Editing a minibinder for a TetR/AcrR family transcriptional regulator

Target: TetR/AcrR family transcriptional regulator from Gulosibacter (possibly one domain of it).

Target sequence: MTKLTSESVLEVAMQRLQAYGLSGLSMRGIATELEVQPGALYWHFANKQAMVAGVCDLLVAPLATQQFGDPVAAGLAIRECLVSVPDGAEMVASSIAFGLGAEAAYTCLLDACAVAGHTEALASTALHLVLGEVQHEQQRAQAVAHGIDIGAESVRASAETLSAGLQALFGTSAAQRK

Starting minibinder: SLPPAEQEMMRIAEEELGAGTAEEAHEIFGFFDRELARSDDDDPKLLSLAILKRDFLSINPEKGDAFIQRYARIP

Backbone model:
């Protein structure tokens, strides 16, 4: 049996997130899969919220090792991290708002904006645009999967919408491509 | 009259943490586990109890970790 560590807990948590979305992130469910007493998890994470923040750190970890000179590229890279699991945007938004984790998402935008000569306020705006658009995308996809009628316009590809919004925000619109 | 899992936890506590620790370990970990069984995962009360568990084990972190590894595997 694998030693119980914060890393082994987060590995199982990530697998459950990928399979079941946010509802798969229960301390009891993780404990059952690890075949451990649930109380042992609380040695590694003070509460569920701390465990979820650790998962969010893993989700956005690839961004910490990348250099973006273009904040549009940074925003789209953040999207790729968020869409890799169900509910990724909701989780990351909450963890950033509570100051608990996932700061690599903001930091990569902040750095890209500094390189490109944009303000920190614009980096913050871009982050919220990415989080809001992806959360909306993931909620609509879930609604469609459950047979909820949300209209035909509602299923438009979110990546195209986000890219256009980021380009407009940073002044790199499709007009330069015409 | 204790459940077998709680008796096992107390035995492990004496082995890993030292003679005379079984009763304190039972009070802290047994109480936490009973409260966890009645609580949502995110109940704020669990944070306070997690701090008590950490404080109890922090006197010797290596022995505390050894205890946790065995406690975690009690059936």
């Amino acid at each position: 049996m694998t030693k119980l560590t914060s890393e082994s807990v987060l590995e199982v948590a990530m697998q459950r997130l990928q399979a079941y979305g946010l509802s798969g992130l229960s301390m009891r469910g993780i404990a059952t899969e690890l075949e451990v007493q649930p109380g042992a998890l609380y040695w590694h994470f003070a509460n569920k919220q701390a465990m979820v923040a650790g998962v969010c750190d893993l989700l956005v970890a690839p961004l910490a090792t990348q250099q973006f000179g273009d904040p549009v590229a940074a925003g789209l890279a953040i999207r790729e991290c968020l869409v890799s699991v169900p509910d990724g945007a909701e989780m990351v938004a909450s963890s950033i708002a509570f100051g608990l984790g996932a700061e690599a998402a903001y930091t990569c935008l902040l750095d890209a904006c500094a390189v490109a000569g944009h303000t920190e306020a614009l980096a913050s705006t871009a982050l919220h645009l990415v989080l809001g658009e992806v959360q909306h995308e993931q909620q609509r996809a879930q609604a469609v999967a459950h047979g909820i009628d949300i209209g035909a316009e509602s299923v438009r590809a979110s990546a195209e919408t986000l890219s256009a919004g980021l380009q407009a925000l940073f002044g790199t619109s499709a007009a330069q491509r015409k | 009259s204790l459940p077998p899992a709680e008796q096992e936890m107390m035995r492990i506590a004496e082995e890993e943490l030292g003679a005379g620790t079984a009763e304190e370990a039972h009070e802290i970990f047994g109480f936490f586990d009973r409260e966890l069984a009645r609580s949502d995962d995110d109940d704020p009360k669990l944070l306070s109890l997690a701090i008590l568990k950490r404080d109890f084990l922090s006197i010797n972190p290596e022995k505390g970790d050894a205890f946790i590894q065995r406690y975690a595997r009690i059936p």

"Better" and "worse" here rest on computed structures and predicted interface quality, not on measured affinities.

1. Q: Relative to the starting design, what do A to E at position 37 (helix 2) and A to L at position 72 (helix 4) do together?
A: The mutant is predicted to weaken binding by a wide margin, so the start remains the running best. The binder's A37 only grazes the target's R28, but A72 sits against V36 and shares a backbone-to-backbone hydrogen bond with Q37. The mutant has no reliable modelled placement, so its contacts cannot be read. Leucine may be too bulky beside V36.

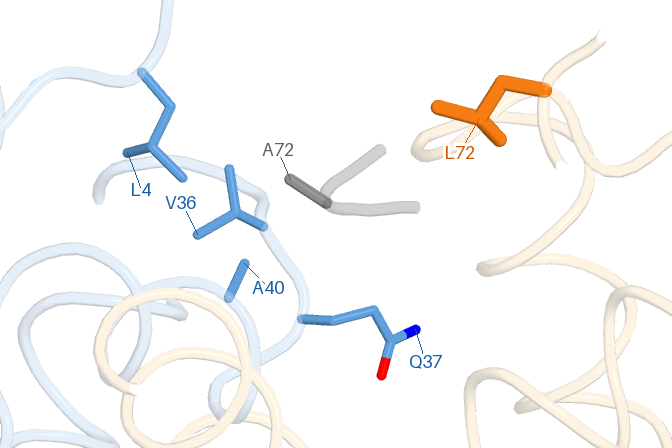
Close-up of A72L laid onto the earlier design's pose, near target residues L4, V36, Q37 and A40; the old side chain is gray, the new one orange and the target blue. Dashes in these pictures mark polar contacts in a single prediction; some don't hold up in repeat predictions, and the text doesn't count them.

2. Q: What follows from L to V at position 46 (helix 3) with A to T at position 72 (helix 4)?
A: The predicted effect is strongly negative, and the running best is unchanged. L46 lies at the edge of the interface, lightly touching the target's Y42, while A72 contacts V36 and Q37. The model finds no dependable docking for the pair. Threonine is larger and more polar than alanine, which possibly suits the V36 contact poorly.

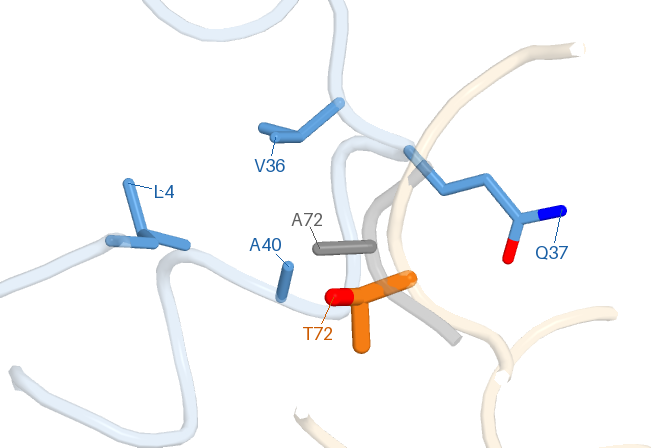
Close-up of A72T, with target residues L4, V36, Q37 and A40.

3. Q: How does the binder fare with L to D at position 36 (helix 2), A to V at position 50 and K to Q at position 53 (both helix 3)?
A: It ranks far worse, and the edits are dropped. Before them, L36 rests on the target's P38 and Y42 and its backbone hydrogen-bonds to R28; A50 touches Y42, and the K53 side chain hydrogen-bonds to the backbone of G39. Afterwards the predicted complex is too uncertain to interpret. A charged aspartate is probably a poor replacement for leucine against P38 and Y42, though the three edits cannot be separated.

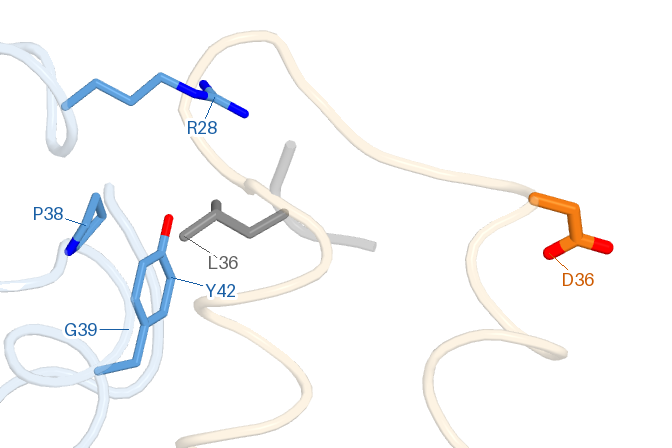
Close-up of L36D laid onto the earlier design's pose, with target residues R28, P38, G39 and Y42.

4. Q: Try G to T at position 30, D to A at position 33 (both helix 2) and K to A at position 53 (helix 3). What happens?
A: This mutant is expected to reduce affinity greatly, leaving the running best in place. G30 has no lasting target contact and D33 only skims G39, whereas K53 hydrogen-bonds to the backbone of G39. No trustworthy pose emerges. One likely factor is that alanine at 53 offers neither a hydrogen-bonding group nor much surface.

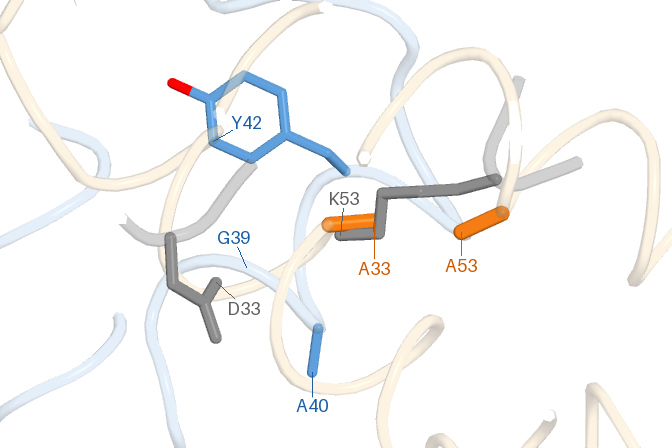
Close-up of K53A and D33A laid onto the earlier design's pose, with target residues G39, A40 and Y42.

5. Q: What is the result of S to K at position 39, D to Y at position 40 (both in a loop) and A to R at position 72 (helix 4)?
A: Binding is predicted to weaken severely, so none of these edits is kept. The backbone of S39 hydrogen-bonds to the target's R28, D40 lightly touches the same residue, and A72 meets V36 and Q37. The mutant's placement is unresolved. Long, charged arginine seems a poor match for the small space and nonpolar V36 beside position 72.

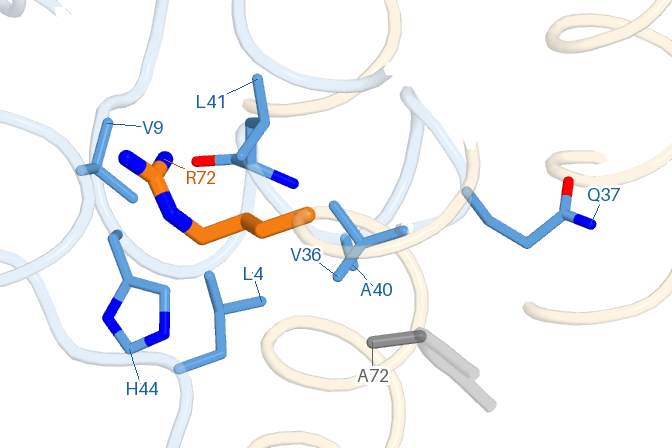
Close-up of A72R laid onto the earlier design's pose, with target residues L4, V9, V36, Q37, A40, L41 and H44.

6. Q: And D to N at position 41 (loop) with R to Y at position 73 (helix 4)?
A: The mutant ranks much worse than the running best, which stands. D41 forms a salt bridge with the target's R28 and hydrogen-bonds to the backbone of M27; R73 reaches the backbones of T2 and L34 and lies against M1 and V36. The modelled interface loses its definition. Asparagine has no negative charge to pair with R28, a plausible part of the loss.

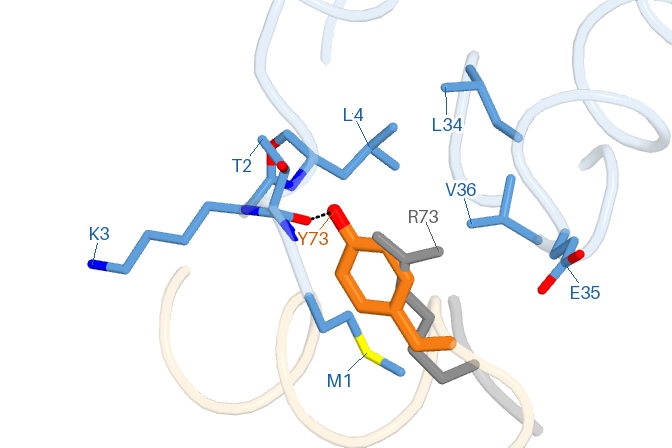
Close-up of R73Y, with target residues M1, T2, K3, L4, L34, E35 and V36.

7. Q: What do D to V at position 41 (loop) and D to T at position 65 (helix 4) do?
A: A large negative effect is predicted, and the running best does not change. D41 pairs with the target's R28, and D65 forms a salt bridge with K3. With both replaced, no credible binding arrangement is found. Each edit removes a negative charge facing a positive one, which probably matters, but their shares are unknown.

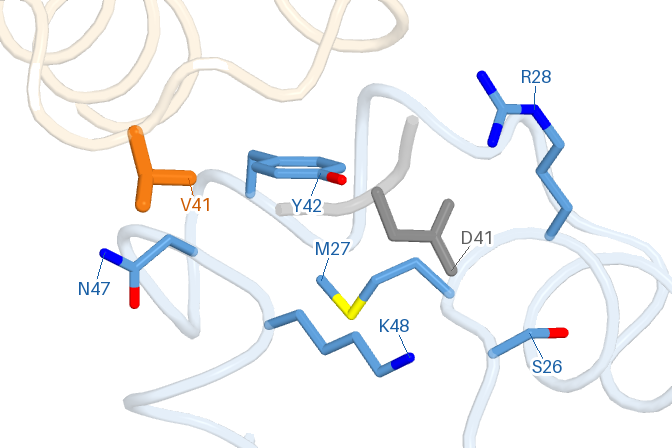
Close-up of D41V laid onto the earlier design's pose, with target residues S26, M27, R28, Y42, N47 and K48.

8. Q: Two edits in helix 2: F to L at position 32 and D to E at position 33. Better or worse?
A: Far worse, by prediction; the edits are set aside. F32 lies against the target's G39 and Y42, and D33 comes only marginally near G39. The new complex cannot be placed with confidence. Leucine lacks the aromatic ring that F32 offers to Y42, which may be costly.

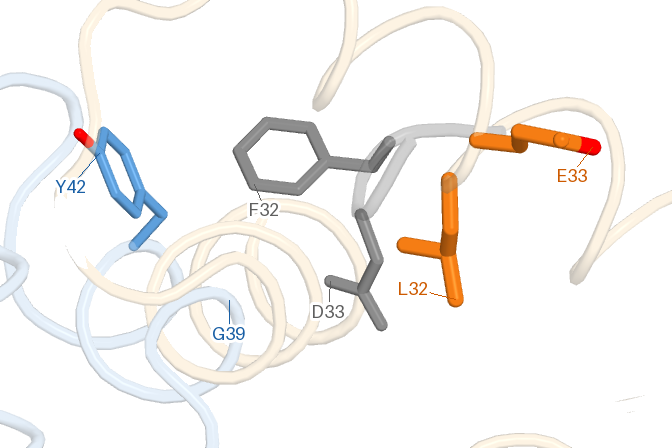
Close-up of F32L and D33E laid onto the earlier design's pose, with target residues G39 and Y42.

9. Q: What comes of F to Y at position 32 (helix 2), L to F at position 46 (helix 3) and Q to L at position 69 (helix 4)?
A: The mutant is expected to reduce affinity sharply, and the running best holds. F32 covers G39 and Y42, L46 makes slight contact with Y42, and Q69 touches K3 and L4 while hydrogen-bonding to the backbone of L4. The prediction gives no firm pose. Leucine's nonpolar side chain cannot replace that hydrogen bond, one possible reason.

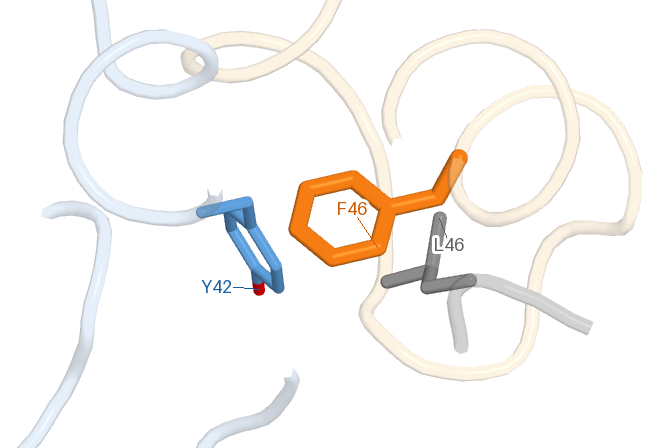
Close-up of L46F laid onto the earlier design's pose, with target residue Y42.

10. Q: What do E to A at position 23 (helix 2), K to L at position 45 and K to M at position 53 (both helix 3) do?
A: They are predicted to strengthen binding by a large margin, and this mutant becomes the running best. Positions 23 and 45 have no steady target contact before or after. At 53, the lysine's hydrogen bond to the backbone of G39 gives way to methionine packing on Y42. R54 gains a hydrogen bond to the backbone of Y42 and contact with A46, and D65 gains a hydrogen bond to W43; D41 loses its backbone hydrogen bond to Y42. Nonpolar M53 may suit Y42 well, but the three edits are not isolated.

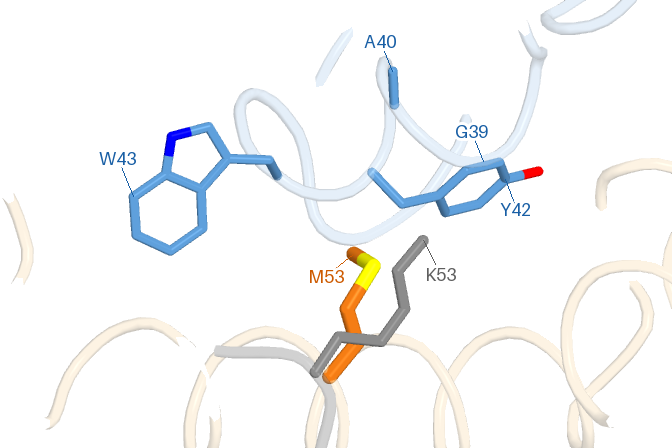
Close-up of K53M, with target residues G39, A40, Y42 and W43.

11. Q: On this new running best, what do R to Q at position 54 (helix 3) and A to M at position 72 (helix 4) do?
A: The pair ranks far worse, so neither edit is carried forward. R54 hydrogen-bonds to the backbones of the target's Y42 and W43 and packs on W43 and A46; A72 keeps its contacts with V36 and Q37. The mutant yields no clear interface. Glutamine is shorter than arginine and uncharged, so it may not cover the same ground.

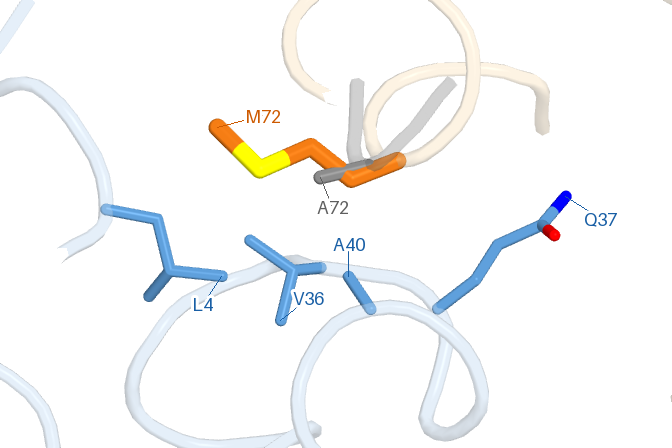
Close-up of A72M, with target residues L4, V36, Q37 and A40.

12. Q: What changes with L to Q at position 36 (helix 2), D to A at position 41 (loop) and L to H at position 47 (helix 3)?
A: The predicted effect is negative and large; the running best survives. Here the mutant's contacts can be read. Q36 keeps its backbone hydrogen bond to R28 and its contact with P38 but loses Y42. A41 has no steady contact, where D41 touched S26, M27 and K48 and hydrogen-bonded to the backbone of M27. H47 trades packing on A46 and N47 for a hydrogen bond to N47. M53 also loses Y42. Alanine's lack of an acidic group at 41 likely contributes.

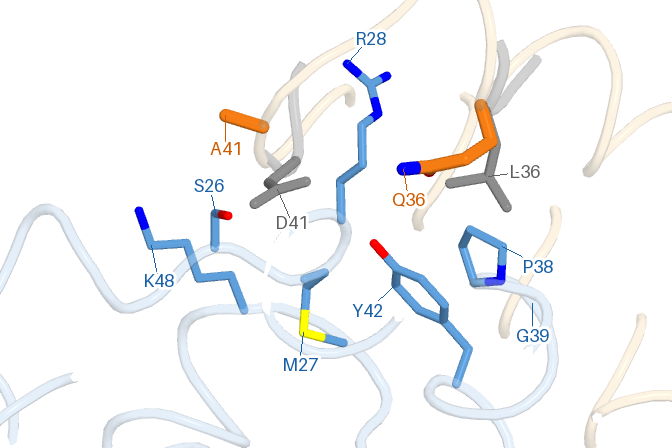
Close-up of L36Q and D41A, with target residues S26, M27, R28, P38, G39, Y42 and K48.

13. Q: What is the effect of G to T at position 30 and F to P at position 31, both in helix 2?
A: The mutant ranks better and is the new running best. Neither position has a steady target contact before or after. Elsewhere, R54 gains packing on the target's Y42, while L47 and A50 lose contact with A46. These mixed changes do not explain the improvement.

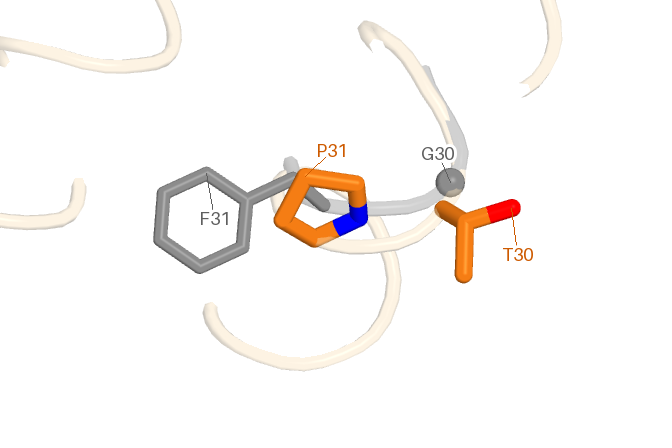
Close-up of G30T and F31P, with no target residue close enough to be drawn.

14. Q: What do R to E at position 38 (helix 2), Q to P at position 69 and R to K at position 73 (both helix 4) do?
A: They are predicted to weaken binding heavily, and the running best is retained. R38 has only passing contact with the target's R28. Q69 hydrogen-bonds to the backbone of L4, and R73 to those of T2 and L34. The altered complex has no convincing placement. Proline cannot supply Q69's side-chain hydrogen bond, which may be part of the problem.

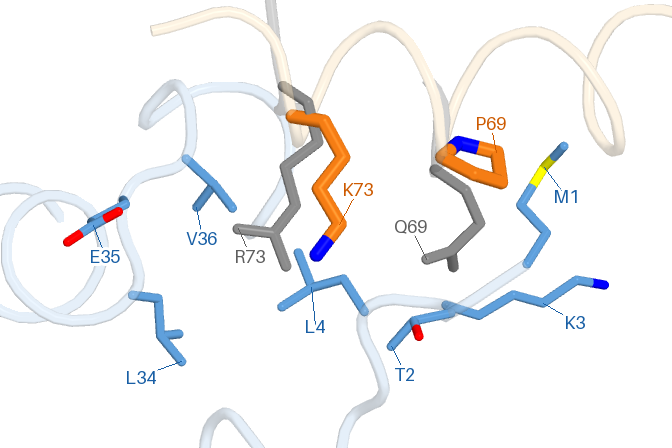
Close-up of R73K and Q69P, with target residues M1, T2, K3, L4, L34, E35 and V36.

15. Q: How do R to M at position 54 (helix 3) and R to E at position 73 (helix 4) rank?
A: Far worse than the running best, which is left as it was. R54 bonds to the backbones of Y42 and W43 and packs on Y42 and A46; R73 bonds to the backbones of T2 and L34. The mutant's pose is not reliable. Methionine cannot make the hydrogen bonds of R54, a probable handicap, though the R73 edit may weigh as much.

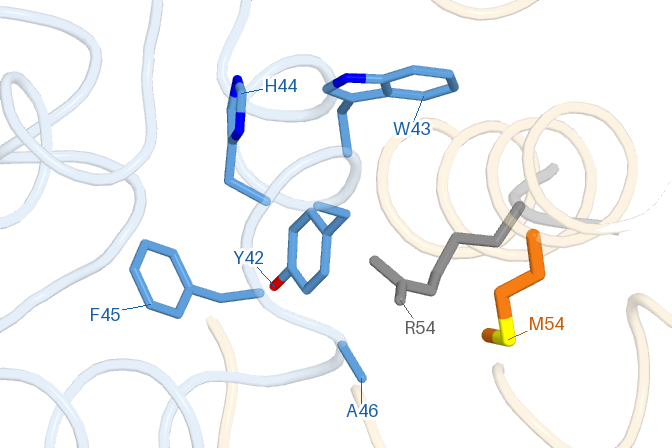
Close-up of R54M, with target residues Y42, W43, H44, F45 and A46.

16. Q: What do S to P at position 39 (loop) and Y to D at position 71 (helix 4) do?
A: The mutant is expected to reduce affinity by a large amount, and its edits are discarded. S39 now barely meets the target's R28, while Y71 packs on Q37, G39 and A40. No stable solution appears in the prediction. Aspartate is smaller, charged and not aromatic, so it probably cannot fill in for tyrosine.

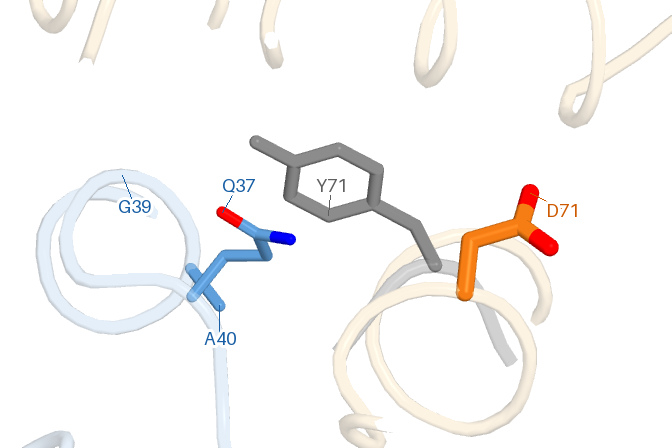
Close-up of Y71D, with target residues Q37, G39 and A40.

The overall best is the mutant from paragraph 13, which carries E23A, G30T, F31P, K45L and K53M and ranks far better than the start.

Final design: SLPPAEQEMMRIAEEELGAGTAAEAHEIFTPFDRELARSDDDDPLLLSLAILMRDFLSINPEKGDAFIQRYARIP

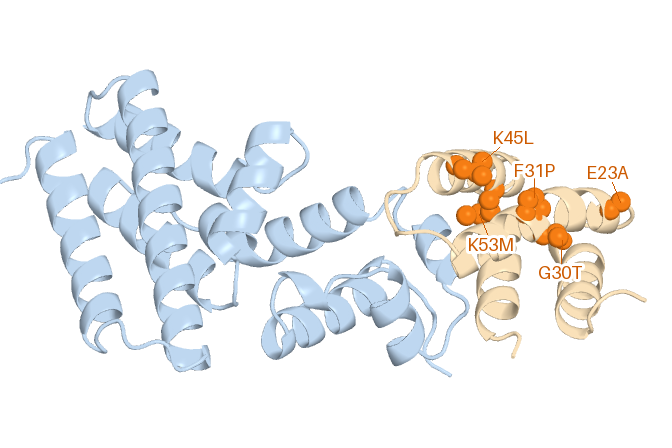
The whole final complex, with the target pale blue, the binder pale orange and the side chains that differ from the start shown as orange spheres.

What this target wants from a binder

The predictions favor a nonpolar center facing the target's P38, G39, Y42 and W43: F32, L36, A50, M53, L57 and I68 supply it. Methionine at 53 is in the best design, while glutamine and alanine there appear only in losing combinations. Both leucine and tyrosine at 32 also fall in losing sets, so phenylalanine is the safer choice.

Around that center, polar side chains matter. Keep an acid at 41, near M27 and K48, and at 65, near K3 and W43. Keep R54 for the backbones of Y42 and W43, Q69 for that of L4, and R73 for those of T2 and L34. Even lysine at 73 belongs to a losing set, though two other edits came with it.

Keep Y71 over Q37, G39 and A40, and keep position 72 small beside V36: leucine, threonine, arginine and methionine all lose there, each time with a partner edit. Avoid putting charge at 36 or 71. Positions without target contact can still matter, as paragraph 13 shows, but the contacts do not say why. Most edits were tested in company, so these are leanings to test singly, not rules.